A nanobody against a fungal expansin-like protein

The target was an expansin-like EG45 domain-containing protein from Leotiomycetes, possibly a single domain of it.

Target sequence: MHLSTTLSFAAATLPLAYGAILAERATSARATWYGGTNAGACSFNGYTRPSGVYGAALGLNLYGKAAQCGACVSITNGSGKKIIAMVVDECPSGCAGKTFDLFPDGFAALANPSAGEIDISWDYVTCPVTGPFKLRTKSGSSQHWFAIQVYNANQAITKVEISADGSSWTSASRETYNYWLLPSGTNGATTVQVRVTAKSGKSIVTKNVSVAEGSTATAESNF

Starting nanobody, numbered sequentially along the chain: QVQLQESGGGLVQPGGSLTLSCAASGYPFEDLLIGWFRQAPGKENEGVAAIAVGYGITTYADSVKGRFTISRDNAKDTVYLRMNSLKPEDTAIYYCASIRSGLLKRSNADYWGQGTQVTVSS

Structure prediction before any mutation:
Amino acid sequence: MHLSTTLSFAAATLPLAYGAILAERATSARATWYGGTNAGACSFNGYTRPSGVYGAALGLNLYGKAAQCGACVSITNGSGKKIIAMVVDECPSGCAGKTFDLFPDGFAALANPSAGEIDISWDYVTCPVTGPFKLRTKSGSSQHWFAIQVYNANQAITKVEISADGSSWTSASRETYNYWLLPSGTNGATTVQVRVTAKSGKSIVTKNVSVAEGSTATAESNF
Amino acid sequence: QVQLQESGGGLVQPGGSLTLSCAASGYPFEDLLIGWFRQAPGKENEGVAAIAVGYGITTYADSVKGRFTISRDNAKDTVYLRMNSLKPEDTAIYYCASIRSGLLKRSNADYWGQGTQVTVSS
């Protein structure tokens, strides 16, 4: 009775040159500040950001078609001071060569406002929201022209799909004002199911969503 | 659209003080970011100070820091620039403007007042 060999195999893996090139996790950029409100390009009128999350406008190069609306970022100044901000707006001409235009209180947390412009590093982070994400329909939404917004999500949203029956799904198009649109409407349906897919690839379906303007619905969870 | 009207300019001796006013209308006052700019003869327009009205957060150019104070009165929809320890180089036409950014550059200003002259001379 002898266990003749216990072989410990140390698999030597070559370090990827990739790791040396990607040692820095955060992106270097510049930030300014402005008199922003939640009524910016992301159309978050009436939405209250989570406590401790500042507002930001995103530079044109990254804003795109609202792709980062509602995403949170960690922003670090040159002395290591950090804030979390949510993208709620687009920064067109004032952000030439800069990544963020911060709300005044967010900038003041990182530097004296008289600096006007500072060097930062930043990275996307999960938003510290509480509770499920929510849905709301746009003014003018109906079964003939449907538009819906996802808000209070803890990640950026990459896809929104609509179904009347839970089996046949149609992709909505994201507009620059951060609503997901079916321009031909919902094919007669007055309530729909809405499948929301986050940047992580996770999807959540919300049922019994009214297509009528000014409607709200609450998802079962966040991502 | 926001409308801005300056007042309070005048002649003052070196070391003296003046307070400029900028009355705002046509837009929610607490949503404004208002800046003061100045234009001296033969010089480029320069930013002086700004205030995010709803936040009370202020910024100053280095040339005026410690001498000038920007403030607001929400009851009167008015922004003030209190200028102390005035020097001859402070002589200029002073403008208030609605600005898009706390970066005190003319290119960030959307709407301008008509200006008020400040002259510092013995």

All structures and outcomes described here were computed, and none has been confirmed by experiment.

The first candidate carried Leu103→Phe in the nanobody's CDR3, and it ranked lower than the starting design, which served as the reference. Leucine had rested against Thr32 and Gly116 of the target. With phenylalanine the complex could not be modelled reliably, perhaps because a rigid ring fitted this spot less easily than a smaller side chain.

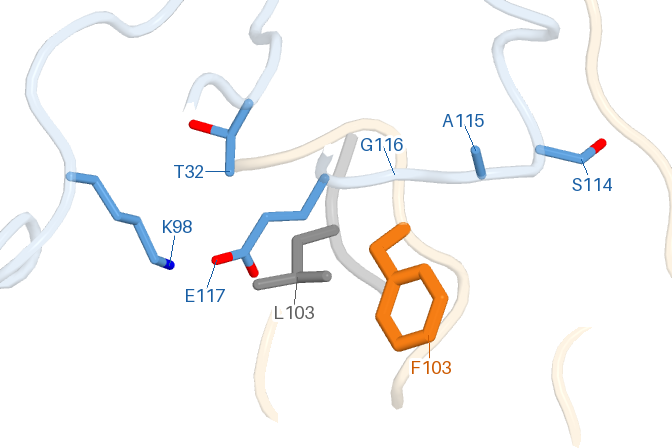
Leu103→Phe near target Thr32, Gly116 and Glu117, with the old side chain in gray, the new one in orange and target residues in blue. Dashes in these pictures mark polar contacts in a single prediction; the text goes by what most predictions agree on, which may be fewer bonds.

With Leu103→Trp at the same position, predicted affinity fell sharply. No dependable arrangement replaced the leucine's contacts with target Thr32 and Gly116. The larger ring cost more than the smaller one had, which suggested limited room.

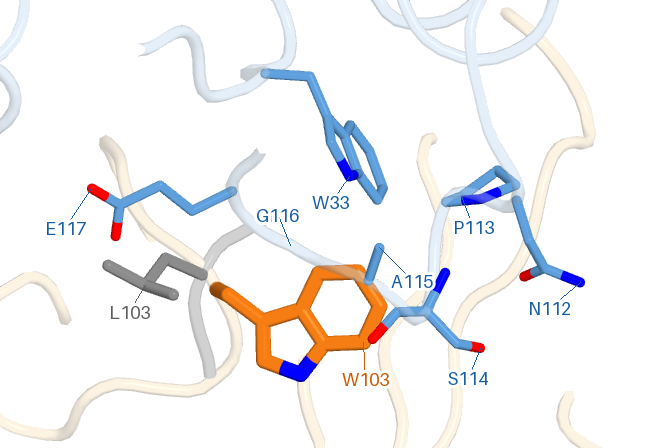
Leu103→Trp laid onto the reference pose, near target Trp33, Gly116 and Glu117.

Leu33→Pro/Ile57→Lys/Gly102→Asp altered all three CDRs and came out far behind in the prediction. The nanobody's Leu33 had lain against target Trp33, Tyr34 and Gly35, and its Ile57 against Pro104, Asp105 and Pro113. Gly102 had formed a backbone-to-backbone hydrogen bond with target Trp33. Proline restricts a backbone and charged groups are costly to bury, so any of the replacements might have explained the uncertain pose that resulted.

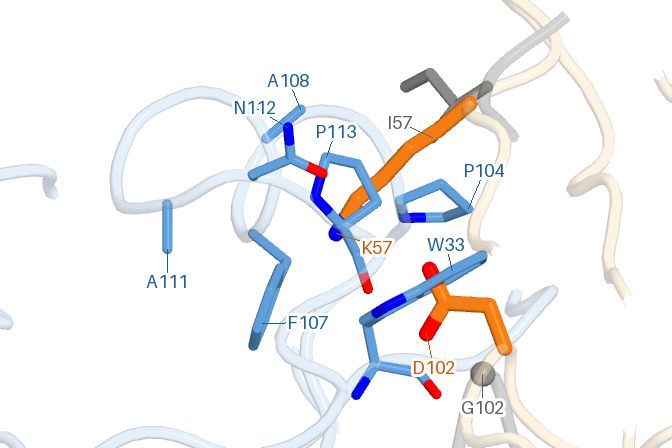
Ile57→Lys and Gly102→Asp laid onto the reference pose, near target Trp33, Pro104 and Pro113.

The candidate bearing Ile57→Ala/Thr59→Leu/Gly102→Glu ranked much lower. In CDR2, alanine offered less surface to the target's two prolines, while leucine lacked the hydroxyl of Thr59, which had hydrogen-bonded to target Ser114 and touched Trp33. Glutamate added bulk and charge at the CDR3 backbone contact. The binding mode became unclear, and the separate effects could not be distinguished.

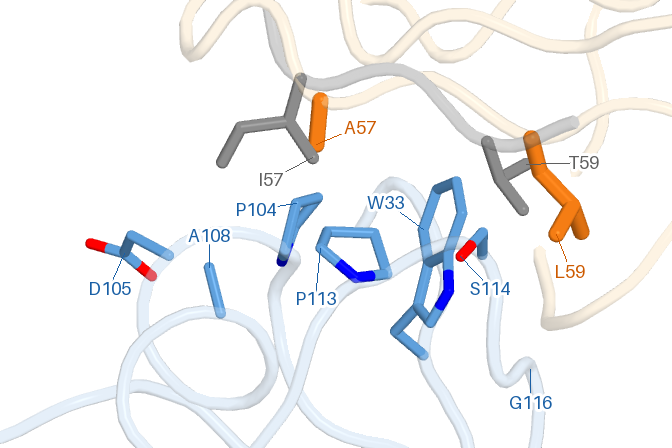
Ile57→Ala and Thr59→Leu near target Trp33, Pro104, Pro113 and Ser114.

Gly102→Leu on its own lowered predicted affinity steeply. The glycine's hydrogen bond to target Trp33 had no counterpart in any trustworthy model of this candidate. Such a bond uses no side chain, but it requires two backbones to approach closely, and glycine probably supplied the necessary space or loop conformation. Since even an uncharged replacement was poorly tolerated, this position alone could have accounted for both preceding losses.

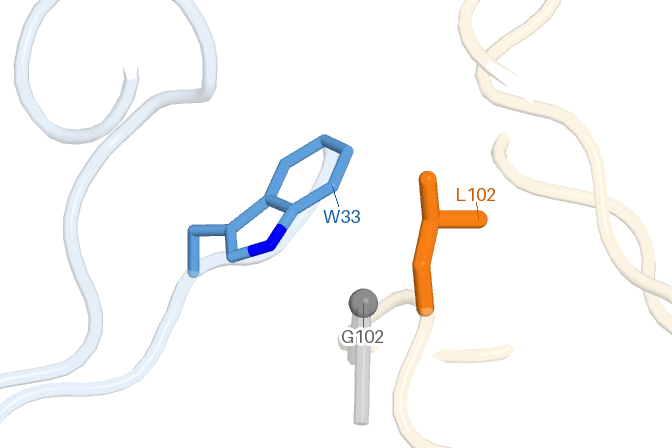
Gly102→Leu beside target Trp33.

Leu33→Tyr, in CDR1, put the nanobody far behind the reference in the prediction. Leucine had fitted against the end of a target strand, spanning Trp33, Tyr34 and Gly35, whereas the tyrosine candidate found no convincing placement. A longer, stiffer side chain with a polar tip may have been hard to accommodate there.

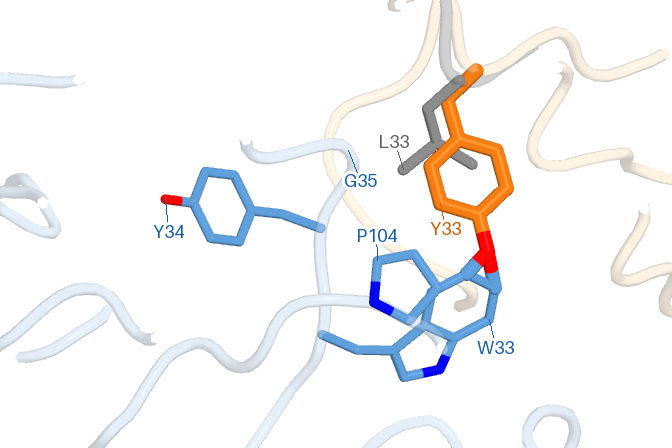
The nanobody's Leu33→Tyr near target Trp33, Tyr34, Gly35 and Pro104.

Asp31→Gln, also in CDR1, left predicted affinity essentially unchanged. Aspartate had leaned on target Thr37, while glutamine only grazed Gly35. Neither the charge nor the Thr37 contact seemed to matter much, and the reference kept its aspartate.

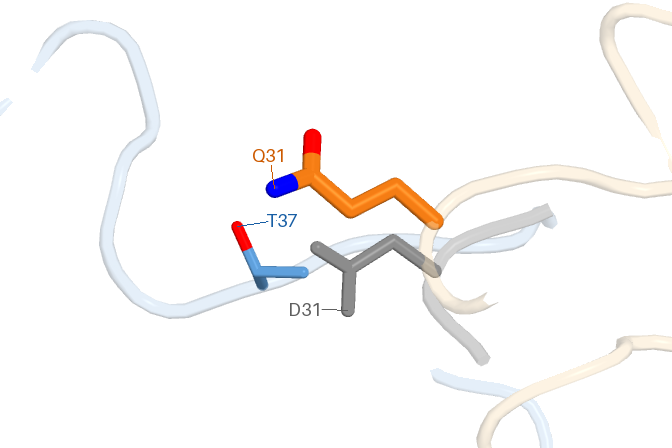
Asp31→Gln beside target Thr37.

For the CDR3 candidate Arg100→Ser/Ser101→Gly/Gly102→Arg, the ranking dropped a long way. Arg100 had only brushed target Tyr34, Gly35 and Asp101, but Ser101 and Gly102 had both hydrogen-bonded to the backbone of target Trp33. The new loop gave no reliable complex. Placing arginine at 102 was a plausible cause, although the other replacements could have contributed.

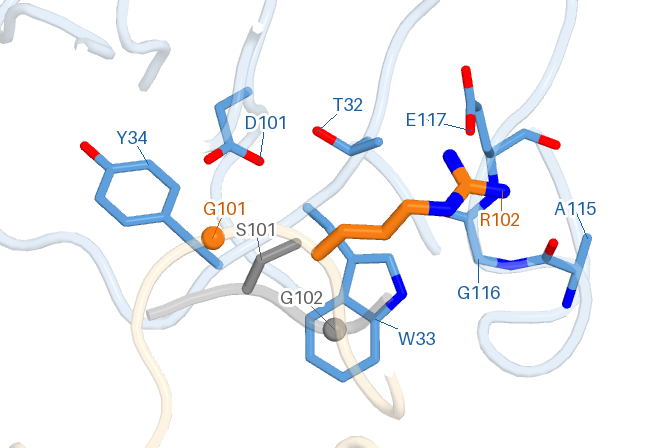
Ser101→Gly and Gly102→Arg laid onto the reference pose, near target Thr32, Trp33 and Tyr34.

Thr59→Ser in CDR2 raised predicted affinity, and this candidate became the reference. Threonine had contacted target Trp33 and Ser114, with a hydrogen bond to the latter. Serine lost that bond, stayed against Trp33 and picked up Pro113. Removing a methyl group may have allowed a closer fit that outweighed the polar interaction.

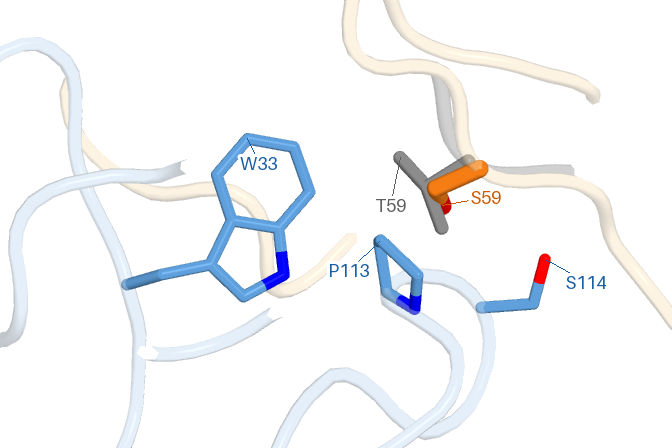
Thr59→Ser near target Trp33, Pro113 and Ser114.

Added to that design, Tyr55→Phe in CDR2 came out ahead in the prediction and was carried forward. In the reference, tyrosine had hydrogen-bonded to the backbone of target Gly36 while lying against Pro104 and Asp105. Phenylalanine gave up the bond, kept the other contacts and reached target Phe103. The nanobody's Leu33 also regained a contact with Gly35 that had lapsed. Without its hydroxyl, the ring presumably settled better onto this partly nonpolar patch.

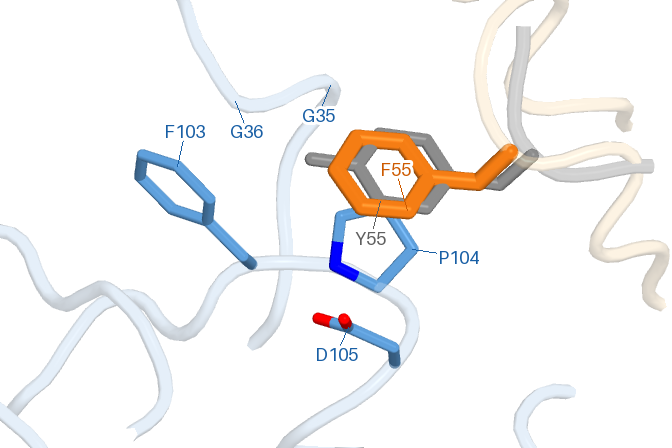
Tyr55→Phe near target Gly36, Phe103, Pro104 and Asp105.

Thr58→Met/Ser107→Pro/Asn108→Thr ranked higher again, and all three replacements passed into the reference. In CDR2, threonine had just skimmed target Pro113, and methionine skimmed Ser114 as well. The two CDR3 positions made no lasting contact with the target before or after, and the hydrogen bond from Ser101 to target Trp33 disappeared. These contacts did not explain the gain, and no single replacement could be credited.

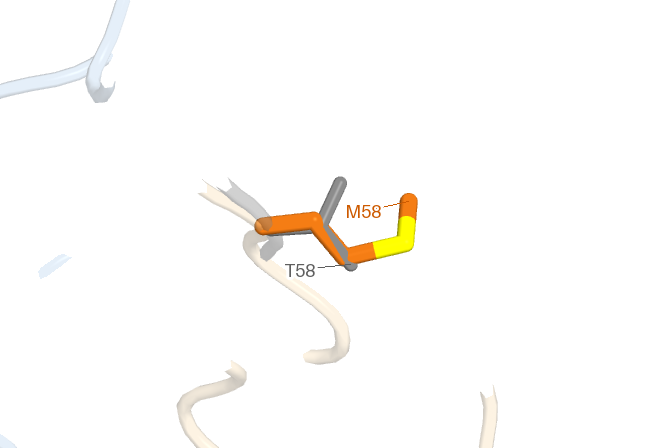
Thr58→Met, with no target residue near enough to be drawn.

Predicted affinity fell heavily with Ile57→Trp. Isoleucine had sat against target Pro104 and Pro113, and tryptophan left the nanobody's placement in doubt. Although aromatic rings often stack well on proline, the space between these two was probably too tight for an indole.

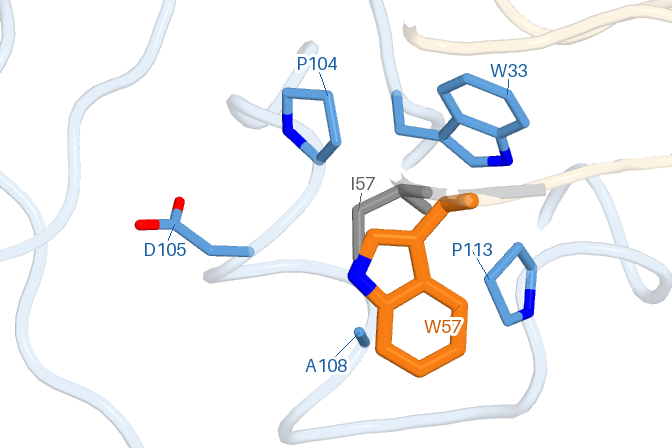
Ile57→Trp near target Pro104, Ala108 and Pro113.

Leu103→Asp ranked about level with the reference and was not retained. Aspartate preserved the leucine's contact with target Gly116, though it brought a negative charge close to Glu117. Taken with the two aromatic replacements, this suggested that size mattered more here than hydrophobicity, and that the neighbouring like charge was tolerable.

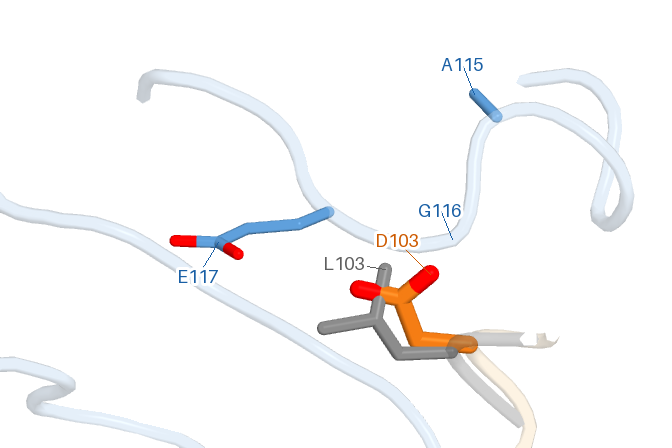
Leu103→Asp near target Ala115, Gly116 and Glu117.

Ala52→Gly/Ser59→Ala/Gly102→Val finished far behind in the prediction, without a well-defined pose. The CDR2 replacements trimmed Ala52, which had touched target Pro104, and Ser59, which had touched Trp33 and Pro113. Valine put a branched side chain at the backbone contact with target Trp33. The result matched every other loss of Gly102, so it said little about the two smaller residues.

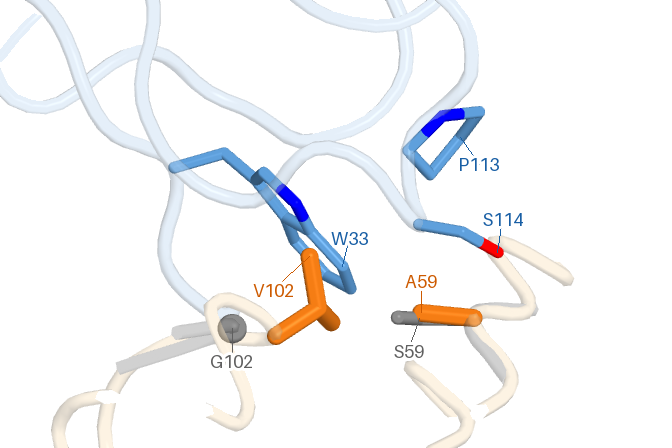
Gly102→Val and Ser59→Ala laid onto the reference pose, near target Trp33, Pro113 and Ser114.

The best design overall carried Tyr55→Phe/Thr58→Met/Thr59→Ser/Ser107→Pro/Asn108→Thr. It ranked far above the starting nanobody, and its interface was predicted with confidence.

Final sequence: QVQLQESGGGLVQPGGSLTLSCAASGYPFEDLLIGWFRQAPGKENEGVAAIAVGFGIMSYADSVKGRFTISRDNAKDTVYLRMNSLKPEDTAIYYCASIRSGLLKRPTADYWGQGTQVTVSS

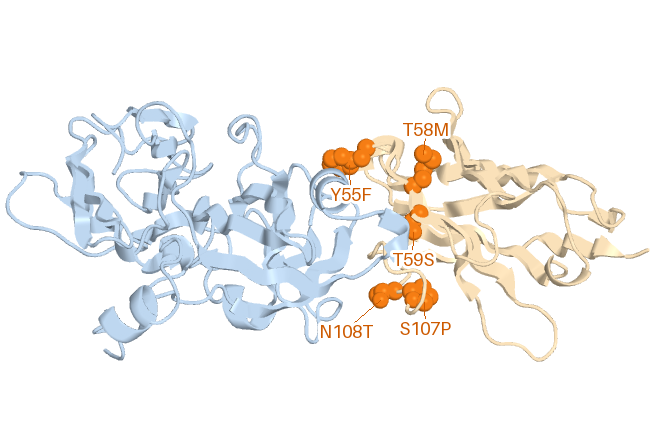
The whole final complex, with the target in pale blue, the nanobody in pale orange and the side chains that differ from the start as orange spheres.

The predictions favored a close fit to two neighbouring parts of the target. At the stretch from Trp33 to Gly35, they favored leucine at nanobody position 33 and glycine at 102, whose backbone bonded to target Trp33. On the surface formed by target Phe103, Pro104, Asp105 and Pro113, they favored phenylalanine at 55, a medium-sized aliphatic residue such as isoleucine at 57 and a small serine at 59. Ala52 against target Pro104 and a backbone hydrogen bond from framework Tyr60 to target Ser114 completed the site, though neither was tested alone. Met58, Pro107 and Thr108 were supported only as a set.

Nanobody position 31 accepted aspartate or glutamine, and position 103 leucine or aspartate. The predictions argued against adding a side chain at 102 and against aromatic rings at 33, 57 and 103. They also favored giving up the side-chain hydrogen bonds at 55 and 59, where slightly smaller residues appeared to fit better.